Fitting an antibody to a nucleotidyltransferase domain

The site on this target, a polymerase beta nucleotidyltransferase domain-containing protein from unclassified Candidatus Stahlbacteria, poses a mixed chemical problem. Greasy helical side chains lie beside a strand and a loop rich in charges. An antibody must cover the hydrophobic surface without burying polar groups that have no partner. All structures and effects on binding described here are computed, and none is measured.

The target sequence: MKELDKIKREIIETSQSYKPREIWLFGSLLEDFDKARDIDIGISGVDKDFFRLAGRLIGVLKKYGKKVDVIPLDWLWEKEVFMKEVRKGIRLYG

The starting antibody Fv: VH: QVQLVESGPGLVQPSQSLSITCTVSGFSLTDYNVHWVRQSPGKGLEWLGVIGTDGRTKYNAAFISRLSITKDNSKSQVFFKMNSLQPNDTAVYYCDRLDDDSFFESYWGQGTLVTVSA VL: DVLMTQSPLSLPVSLGDQASISCRSSQTYNFSFLNLFFEWYLQKPGQSPKLLIYKASNRAYGVPDRFSGSGSGTDFTLKISRVEAEDLGVYYCFQLVFGQKTFGGGTKLEIK

Co-folded model of the target and the binder:
Amino acid sequence: MKELDKIKREIIETSQSYKPREIWLFGSLLEDFDKARDIDIGISGVDKDFFRLAGRLIGVLKKYGKKVDVIPLDWLWEKEVFMKEVRKGIRLYG
Amino acid sequence: QVQLVESGPGLVQPSQSLSITCTVSGFSLTDYNVHWVRQSPGKGLEWLGVIGTDGRTKYNAAFISRLSITKDNSKSQVFFKMNSLQPNDTAVYYCDRLDDDSFFESYWGQGTLVTVSA
Amino acid sequence: DVLMTQSPLSLPVSLGDQASISCRSSQTYNFSFLNLFFEWYLQKPGQSPKLLIYKASNRAYGVPDRFSGSGSGTDFTLKISRVEAEDLGVYYCFQLVFGQKTFGGGTKLEIK
């Protein structure tokens, strides 16, 4: 519970200077934090610097012992089933 | 059953425009995206672009300056236009429903050969 | 610009052999989400390409279990445990990266 709130804050703080359009947290972390193996983050509006941002997010969040997946939503608008799964999550920003 | 059929000109003169019509059946263009791919001896398979259910498009960066994809949902048709053709644009052009939503099936048209004369 | 490099370009086999085809992305980031958008296609002579493997390891409809896909991020492998005559043709890898969809150059599986 408290760790999830720290994760949300760190995602927003790390990402702000890249001026993202939207940030989503989704996947099993939201259903069962302790058993989830991944932190799944969707980001839109960061095209050129996406991999730099993804690397920073991985570095900041690796302390939680979970695999960090940073997913570029701008690439994926045509993947409608996947995007519906993202939107079942929490919009952290935008 | 899902089917896509390309209809194109066959032969195109250099510097002219190419127009191909893809007629789909067995699904609605409001439910599935349509992609364009070409195949040539020199470059193999090349993805050219996609038109989405809502009409948004995305193009291969190498083609974006001369490529336009549009559609008419009511006619079940997708329109491919590429300007300024050269002999190295000779290829079989496909419209297809790549596996965006089903996760285990893609449907390709039979392709239409477009030859750009030298 | 991302290149998908397949190896080998030509793979001569005898029927019943194992076959292994590799595909490597030129981009250096190894993110697991890239597996979701990695596919293998088979084009048999005179036919359109057909989806063989999606999400790096899942067999498409009607694909026999002698086909298996593996790998992650930047390096992917397709294996055929016992090659049959119907497996001959050109295999293409395919991935969505940087908002672009890119095919590999192809691997021709043929009888030696």

Numbering runs sequentially along each chain and follows no antibody scheme. Antibody residues are marked heavy or light, and unmarked residues belong to the target. At the outset, light CDR-L1 reaches from Phe51 to the strand around Val70, while CDR-L3 and the heavy loops surround the stretch from Trp75 to Val81. Each variant is compared with the template, the best design so far.

The first variant combines heavy S106A, at a CDR-H3 position with no steady target contact, and light F98H, where a CDR-L3 phenylalanine rests against Phe51 and Trp75. Predicted binding is essentially unchanged, and the template stays. Light His98 touches the same two rings and heavy Ala106 remains out of contact, so a more polar ring seems acceptable here.

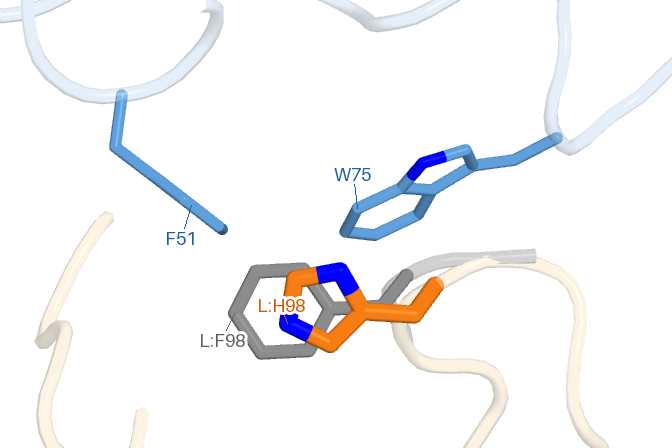
Light F98H beside Phe51 and Trp75, with the old side chain gray, the new one orange and target residues blue. Only one of the repeated predictions is pictured each time, with dashes for its possible hydrogen bonds; some don't hold up in repeat predictions, and the text doesn't count them.

Heavy S102R alters a CDR-H3 serine with no lasting contact, and light F31Q replaces a CDR-L1 ring lying on Phe51, Ala54 and Ile58. The pair is computed to be favorable and becomes the template. Heavy Arg102 forms a salt bridge with Glu80, and light Gln31 hydrogen bonds to the backbone of Val68 and Val70. Light Tyr29 also gains Phe50, Ala54 and a bond to the Val70 backbone. Glutamine's amide can both donate and accept hydrogen bonds, which may suit an exposed strand, though the two mutations share the credit.

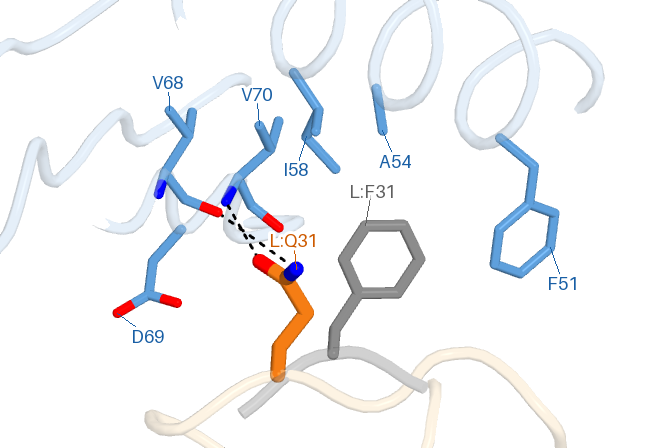
Light F31Q with the helix residues Phe51, Ala54 and Ile58 and the strand from Val68 to Val70.

Light Y29M removes that tyrosine from Phe50, Phe51, Ala54 and Val70, while light G99D changes a CDR-L3 glycine that grazes Trp75. The result is a predicted loss, and both are dropped. Light Asp99 does lean on Trp75, but light Met29 keeps only Phe51, and light Gln31 loses its bond to Val70. Methionine has neither a ring nor a hydroxyl, so it probably cannot link helix and strand as tyrosine does.

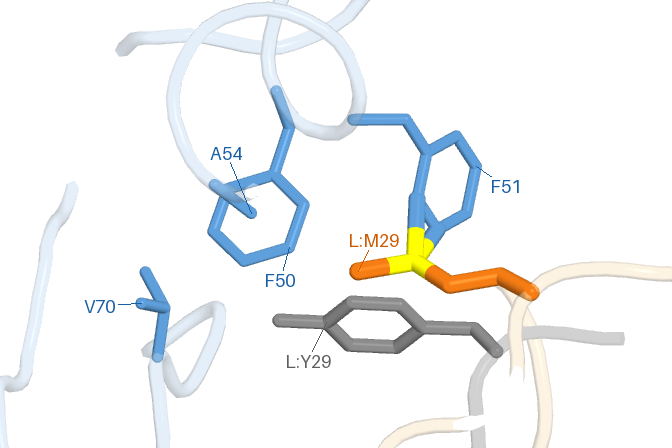
Light Y29M among Phe50, Phe51, Ala54 and Val70.

Light Y29V changes the same helix-bound tyrosine, together with light S32N at a serine hydrogen bonded to Asp69. This variant is computed to be strongly unfavorable and is discarded. Light Val29 reaches only Phe51, while light Asn32 leaves Asp69 and merely brushes Lys67. The bond from light Gln31 to Val70 goes too. Loosening CDR-L1 at several neighboring points may explain the size of the effect.

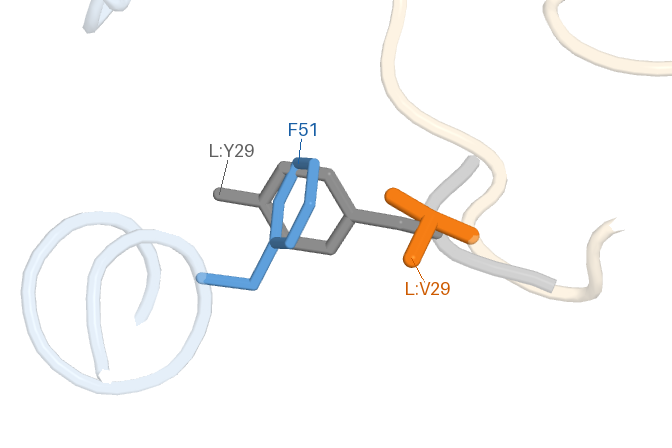
Light Y29V near Phe51, with the old binder laid onto the new pose.

In CDR-H3, heavy D101E lengthens an aspartate bonded to the Phe82 backbone, and heavy F103Y alters a ring with no steady contact in this template. A predicted gain follows, and both are carried forward. Heavy Glu101 lies against Lys79 and Val81 and hydrogen bonds to the backbone of Glu80, Val81 and Phe82, while heavy Tyr103 stays out of contact. The extra methylene plausibly lets the carboxylate reach a row of backbone NH groups where the helix begins.

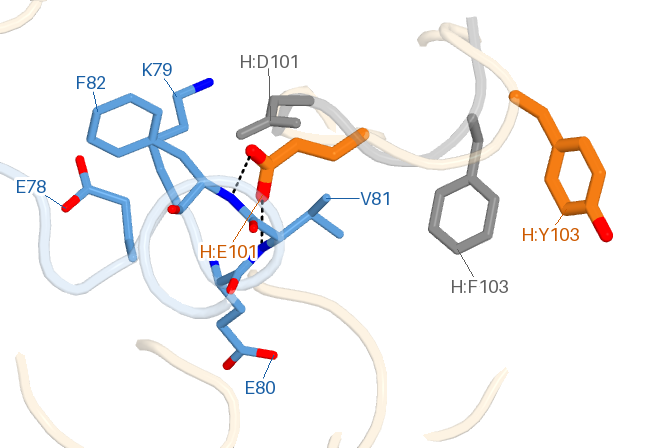
Heavy D101E and F103Y with the target stretch from Glu78 to Phe82.

Light F33W enlarges a CDR-L1 ring resting on Ile71 and Pro72. With it comes light K101Y, at a CDR-L3 lysine that forms a salt bridge with Glu78 but sits close to the like charge of Lys79. The combination is computed to be favorable and becomes the template. Light Trp33 keeps both partners, adds Asp69 and bonds to the Val70 backbone, as an indole NH can and a phenyl ring cannot. Light Tyr101 hydrogen bonds to Glu78 and packs against Glu78 and Lys79, presumably easing the repulsion. Either change, or both, could be responsible.

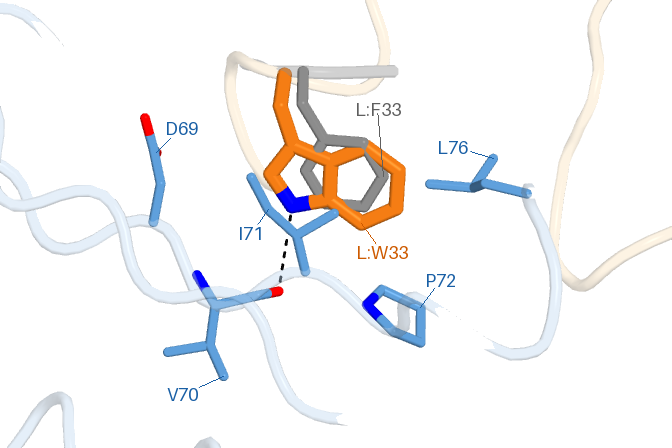
Light F33W beside Asp69, Val70, Ile71, Pro72 and Leu76.

Light F98N takes the ring off Phe51 and Trp75, and light G99T adds a side chain to the glycine skimming Trp75. The prediction comes out about even, so neither is kept. Both new residues touch Trp75, as light Trp33 and light Val97 now do, while position 98 loses Phe51 and light Ser32 loses its Asp69 bond. These small trades may cancel.

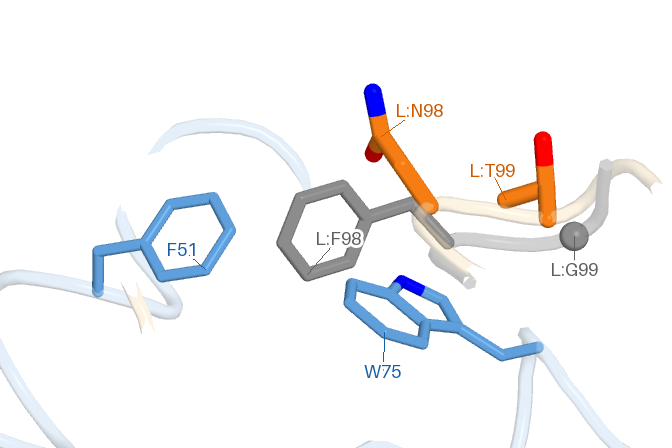
Light F98N and G99T next to Phe51 and Trp75.

Heavy E101D and light Q31F restore two starting residues, replacing the glutamate bonded along Glu80 to Phe82 and the glutamine bonded to Val68 and Val70. Together they give a predicted loss and are not adopted. Heavy Asp101 only touches Val81, and light Phe31 lies on Ile58 and Asp69, with both sets of backbone bonds gone. Light Tyr29 also loses Phe50, Ala54 and Val70, suggesting that a ring at light 31 interferes with its seating.

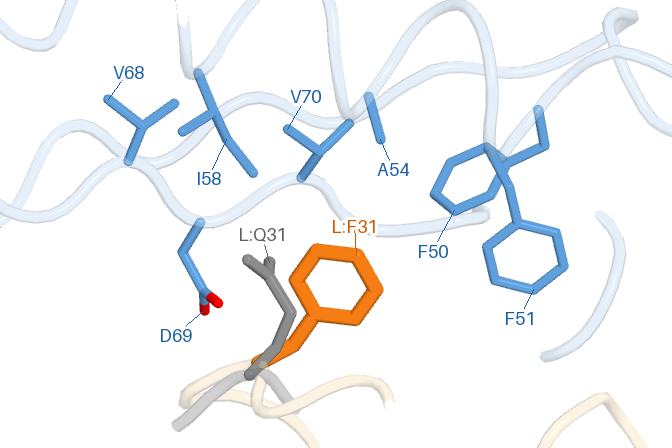
Light Q31F with Phe50, Phe51, Ala54, Ile58 and the strand from Val68 to Val70.

Heavy K58L replaces a CDR-H2 lysine that bonds to the Trp75 backbone, lies along Trp77 and pairs with Glu78. Light Q31A trims the strand-binding glutamine. The variant is computed to be unfavorable, leaving the template in place. Heavy Leu58 retains only Trp77, and light Ala31 has no steady partner. Neither side chain can form hydrogen bonds, and new contacts elsewhere apparently fail to compensate.

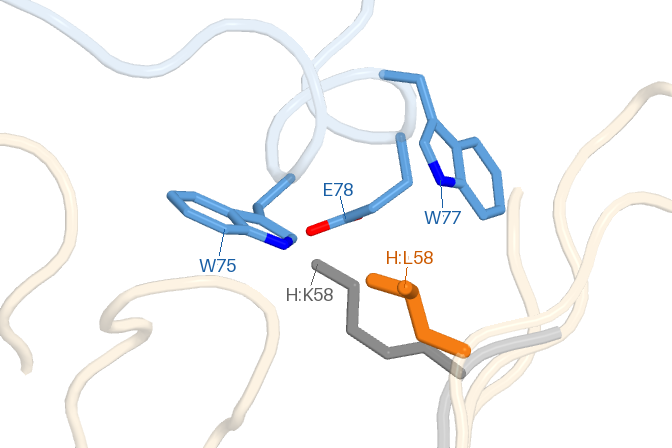
Heavy K58L beside Trp75, Trp77 and Glu78.

Heavy T53N changes a CDR-H2 threonine that touches and hydrogen bonds to Glu80, while light Y29M again replaces the tyrosine spanning helix and strand. The outcome is a predicted loss, and both are set aside. Heavy Asn53 keeps the bond but loses the packing. Light Met29 holds Phe51 and Ala54 but misses Phe50 and Val70. Its recurrence with a different partner makes methionine the likelier cause.

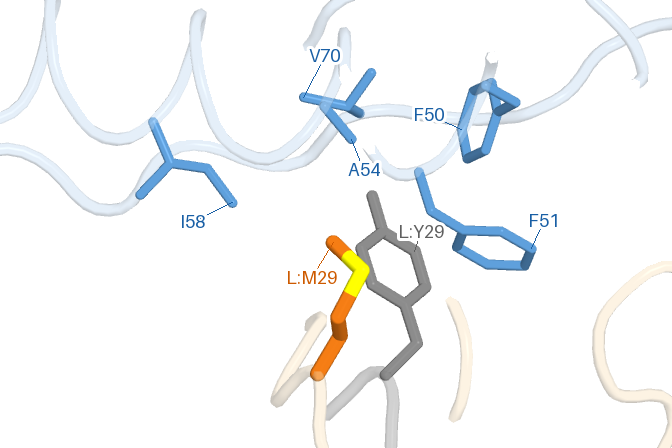
Light Y29M with Phe50, Phe51, Ala54, Ile58 and Val70.

Heavy G52R alters a CDR-H2 glycine just touching Trp77, and light F37R replaces a CDR-L1 ring set among Leu76, Lys79 and Phe82. The predicted loss is large, and the pair is rejected. The complex no longer settles into a reliable arrangement, so its contacts cannot explain the result. Crowding at the former glycine and a positive charge in a greasy spot near Lys79 are both possibilities.

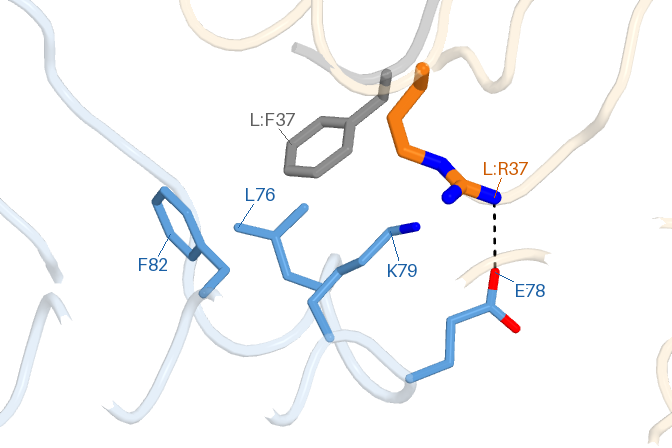
Light F37R with Leu76, Glu78, Lys79 and Phe82.

Heavy K58R swaps the lysine serving Trp75, Trp77 and Glu78, and light F37A removes the ring from Leu76, Lys79 and Phe82. This pairing is computed to be strongly unfavorable and goes no further. Heavy Arg58 preserves the Glu78 salt bridge but none of the other contacts, and light Ala37 scarcely reaches Lys79. Charge alone seems not to reproduce the lysine's fit, and alanine probably leaves a hydrophobic gap.

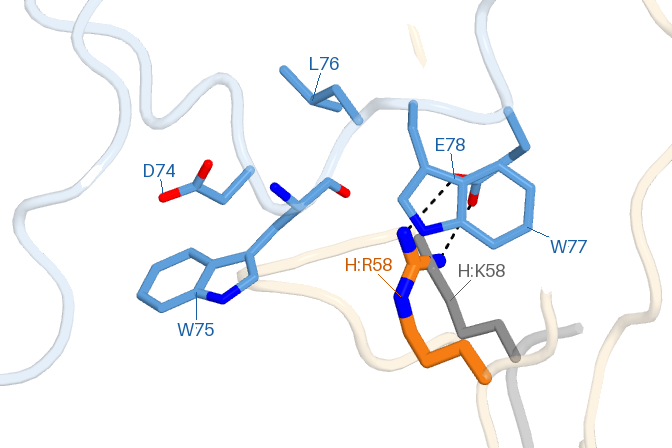
Heavy K58R along the target stretch from Asp74 to Glu78.

Heavy T57S alters a CDR-H2 threonine at the fringe of Trp77, while light F98E puts an acid where the ring meets Phe51 and Trp75. Computed binding hardly moves, and the template stands. Heavy Ser57 stays at the fringe, and light Glu98 touches both aromatics. With histidine, asparagine and glutamate all tolerated, light 98 appears to ask little of its side chain.

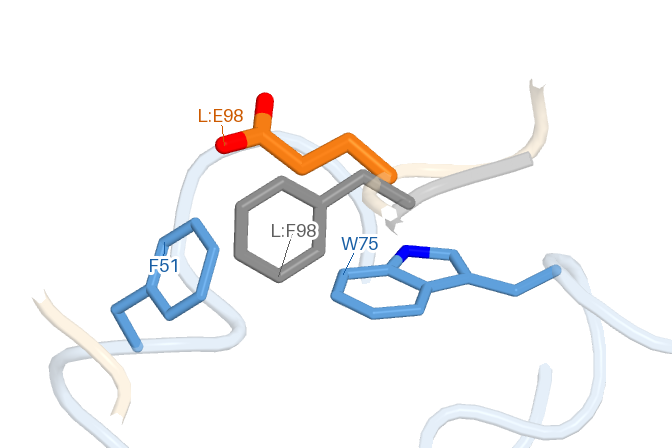
Light F98E against Phe51 and Trp75.

Light L36T shortens a CDR-L1 leucine lying on Phe82, and light Y101I replaces the tyrosine on Glu78 and Lys79. A large predicted loss results, so both are dropped. Light Thr36 only skims Phe82, and light Ile101 has no steady contact. Heavy Glu101 also loses its bonds to Glu80 and Val81, which suggests that the two chains support each other in holding this stretch.

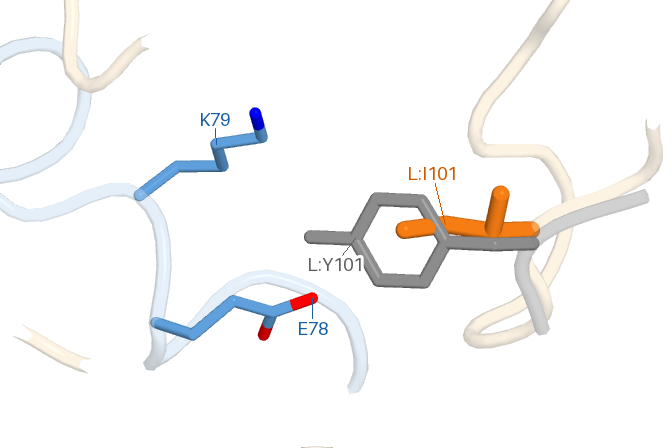
Light Y101I near Glu78 and Lys79.

Heavy N33Y replaces a CDR-H1 asparagine bonded to the Glu78 backbone, and light Y29R replaces the tyrosine on Phe50, Phe51, Ala54 and Val70. The variant is computed to be unfavorable and is not kept. Heavy Tyr33 meets Trp77 and Glu78 and bonds to Glu80, but heavy Thr53 loses Glu80. Light Arg29 offers only a bond to the Phe51 backbone, so lost packing on the helix is a likely contributor.

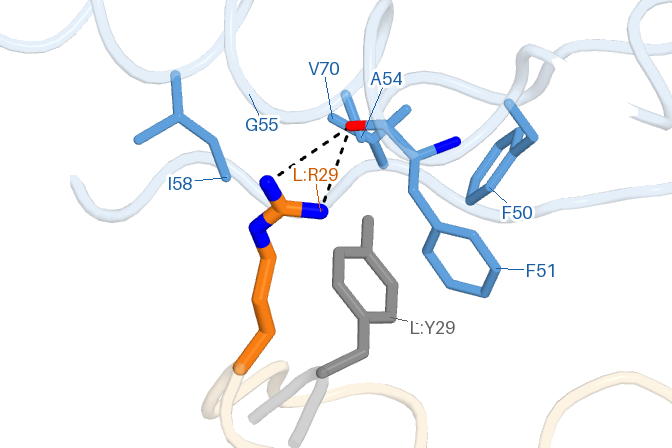
Light Y29R with Phe50, Phe51, Ala54, Gly55, Ile58 and Val70.

Light F37L shrinks the ring among Leu76, Lys79 and Phe82, and light Y101R replaces the tyrosine on Glu78 and Lys79. This brings a predicted loss, and the template is retained. Light Arg101 forms a salt bridge with Glu78 but leaves Lys79. Light Leu37 makes only glancing contact with Leu76 and Lys79, and light Leu36 slips off Phe82. Leucine may simply be too small to fill this space.

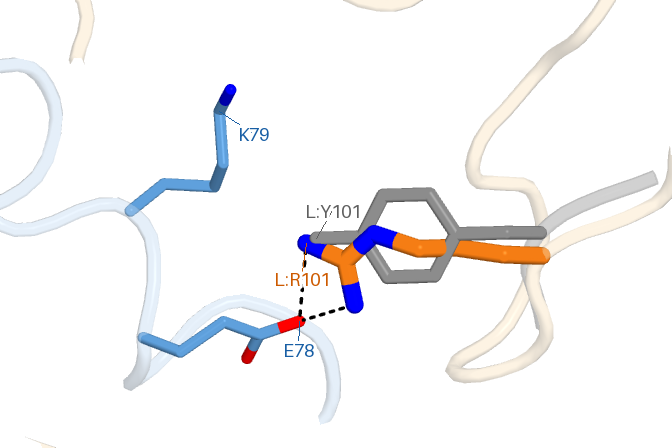
Light Y101R beside Glu78 and Lys79.

The best design overall carries heavy D101E, S102R and F103Y with light F31Q, F33W and K101Y. It shows a large predicted gain over the start, and its interface is modelled with confidence. In this complex heavy Arg102 rests on Val81, and its earlier salt bridge is absent.

The final sequence: VH: QVQLVESGPGLVQPSQSLSITCTVSGFSLTDYNVHWVRQSPGKGLEWLGVIGTDGRTKYNAAFISRLSITKDNSKSQVFFKMNSLQPNDTAVYYCDRLDDERYFESYWGQGTLVTVSA VL: DVLMTQSPLSLPVSLGDQASISCRSSQTYNQSWLNLFFEWYLQKPGQSPKLLIYKASNRAYGVPDRFSGSGSGTDFTLKISRVEAEDLGVYYCFQLVFGQYTFGGGTKLEIK

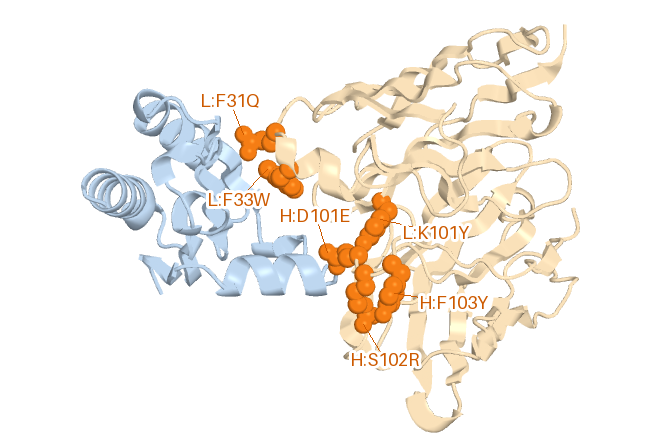
The whole final complex, with the target pale blue, the binder pale orange and the side chains that differ from the start as orange spheres.

The predictions favor side chains that combine packing with well-placed hydrogen bonds, especially to the target's backbone, although paired mutations leave each position's share uncertain. The helix and strand are best served by tyrosine at light 29, glutamine at light 31 and tryptophan at light 33, with light Ser32 meeting Asp69. Leu76 and Phe82 call for hydrophobic bulk, supplied by light Phe37 and light Leu36. The charged stretch suits lysine at heavy 58, tyrosine at light 101 and a long acid at heavy 101. Light 98 is forgiving. The predictions argue against removing the rings at light 29, 37 and 101, shortening heavy Glu101, crowding heavy Gly52, or relying on a salt bridge to replace a close fit.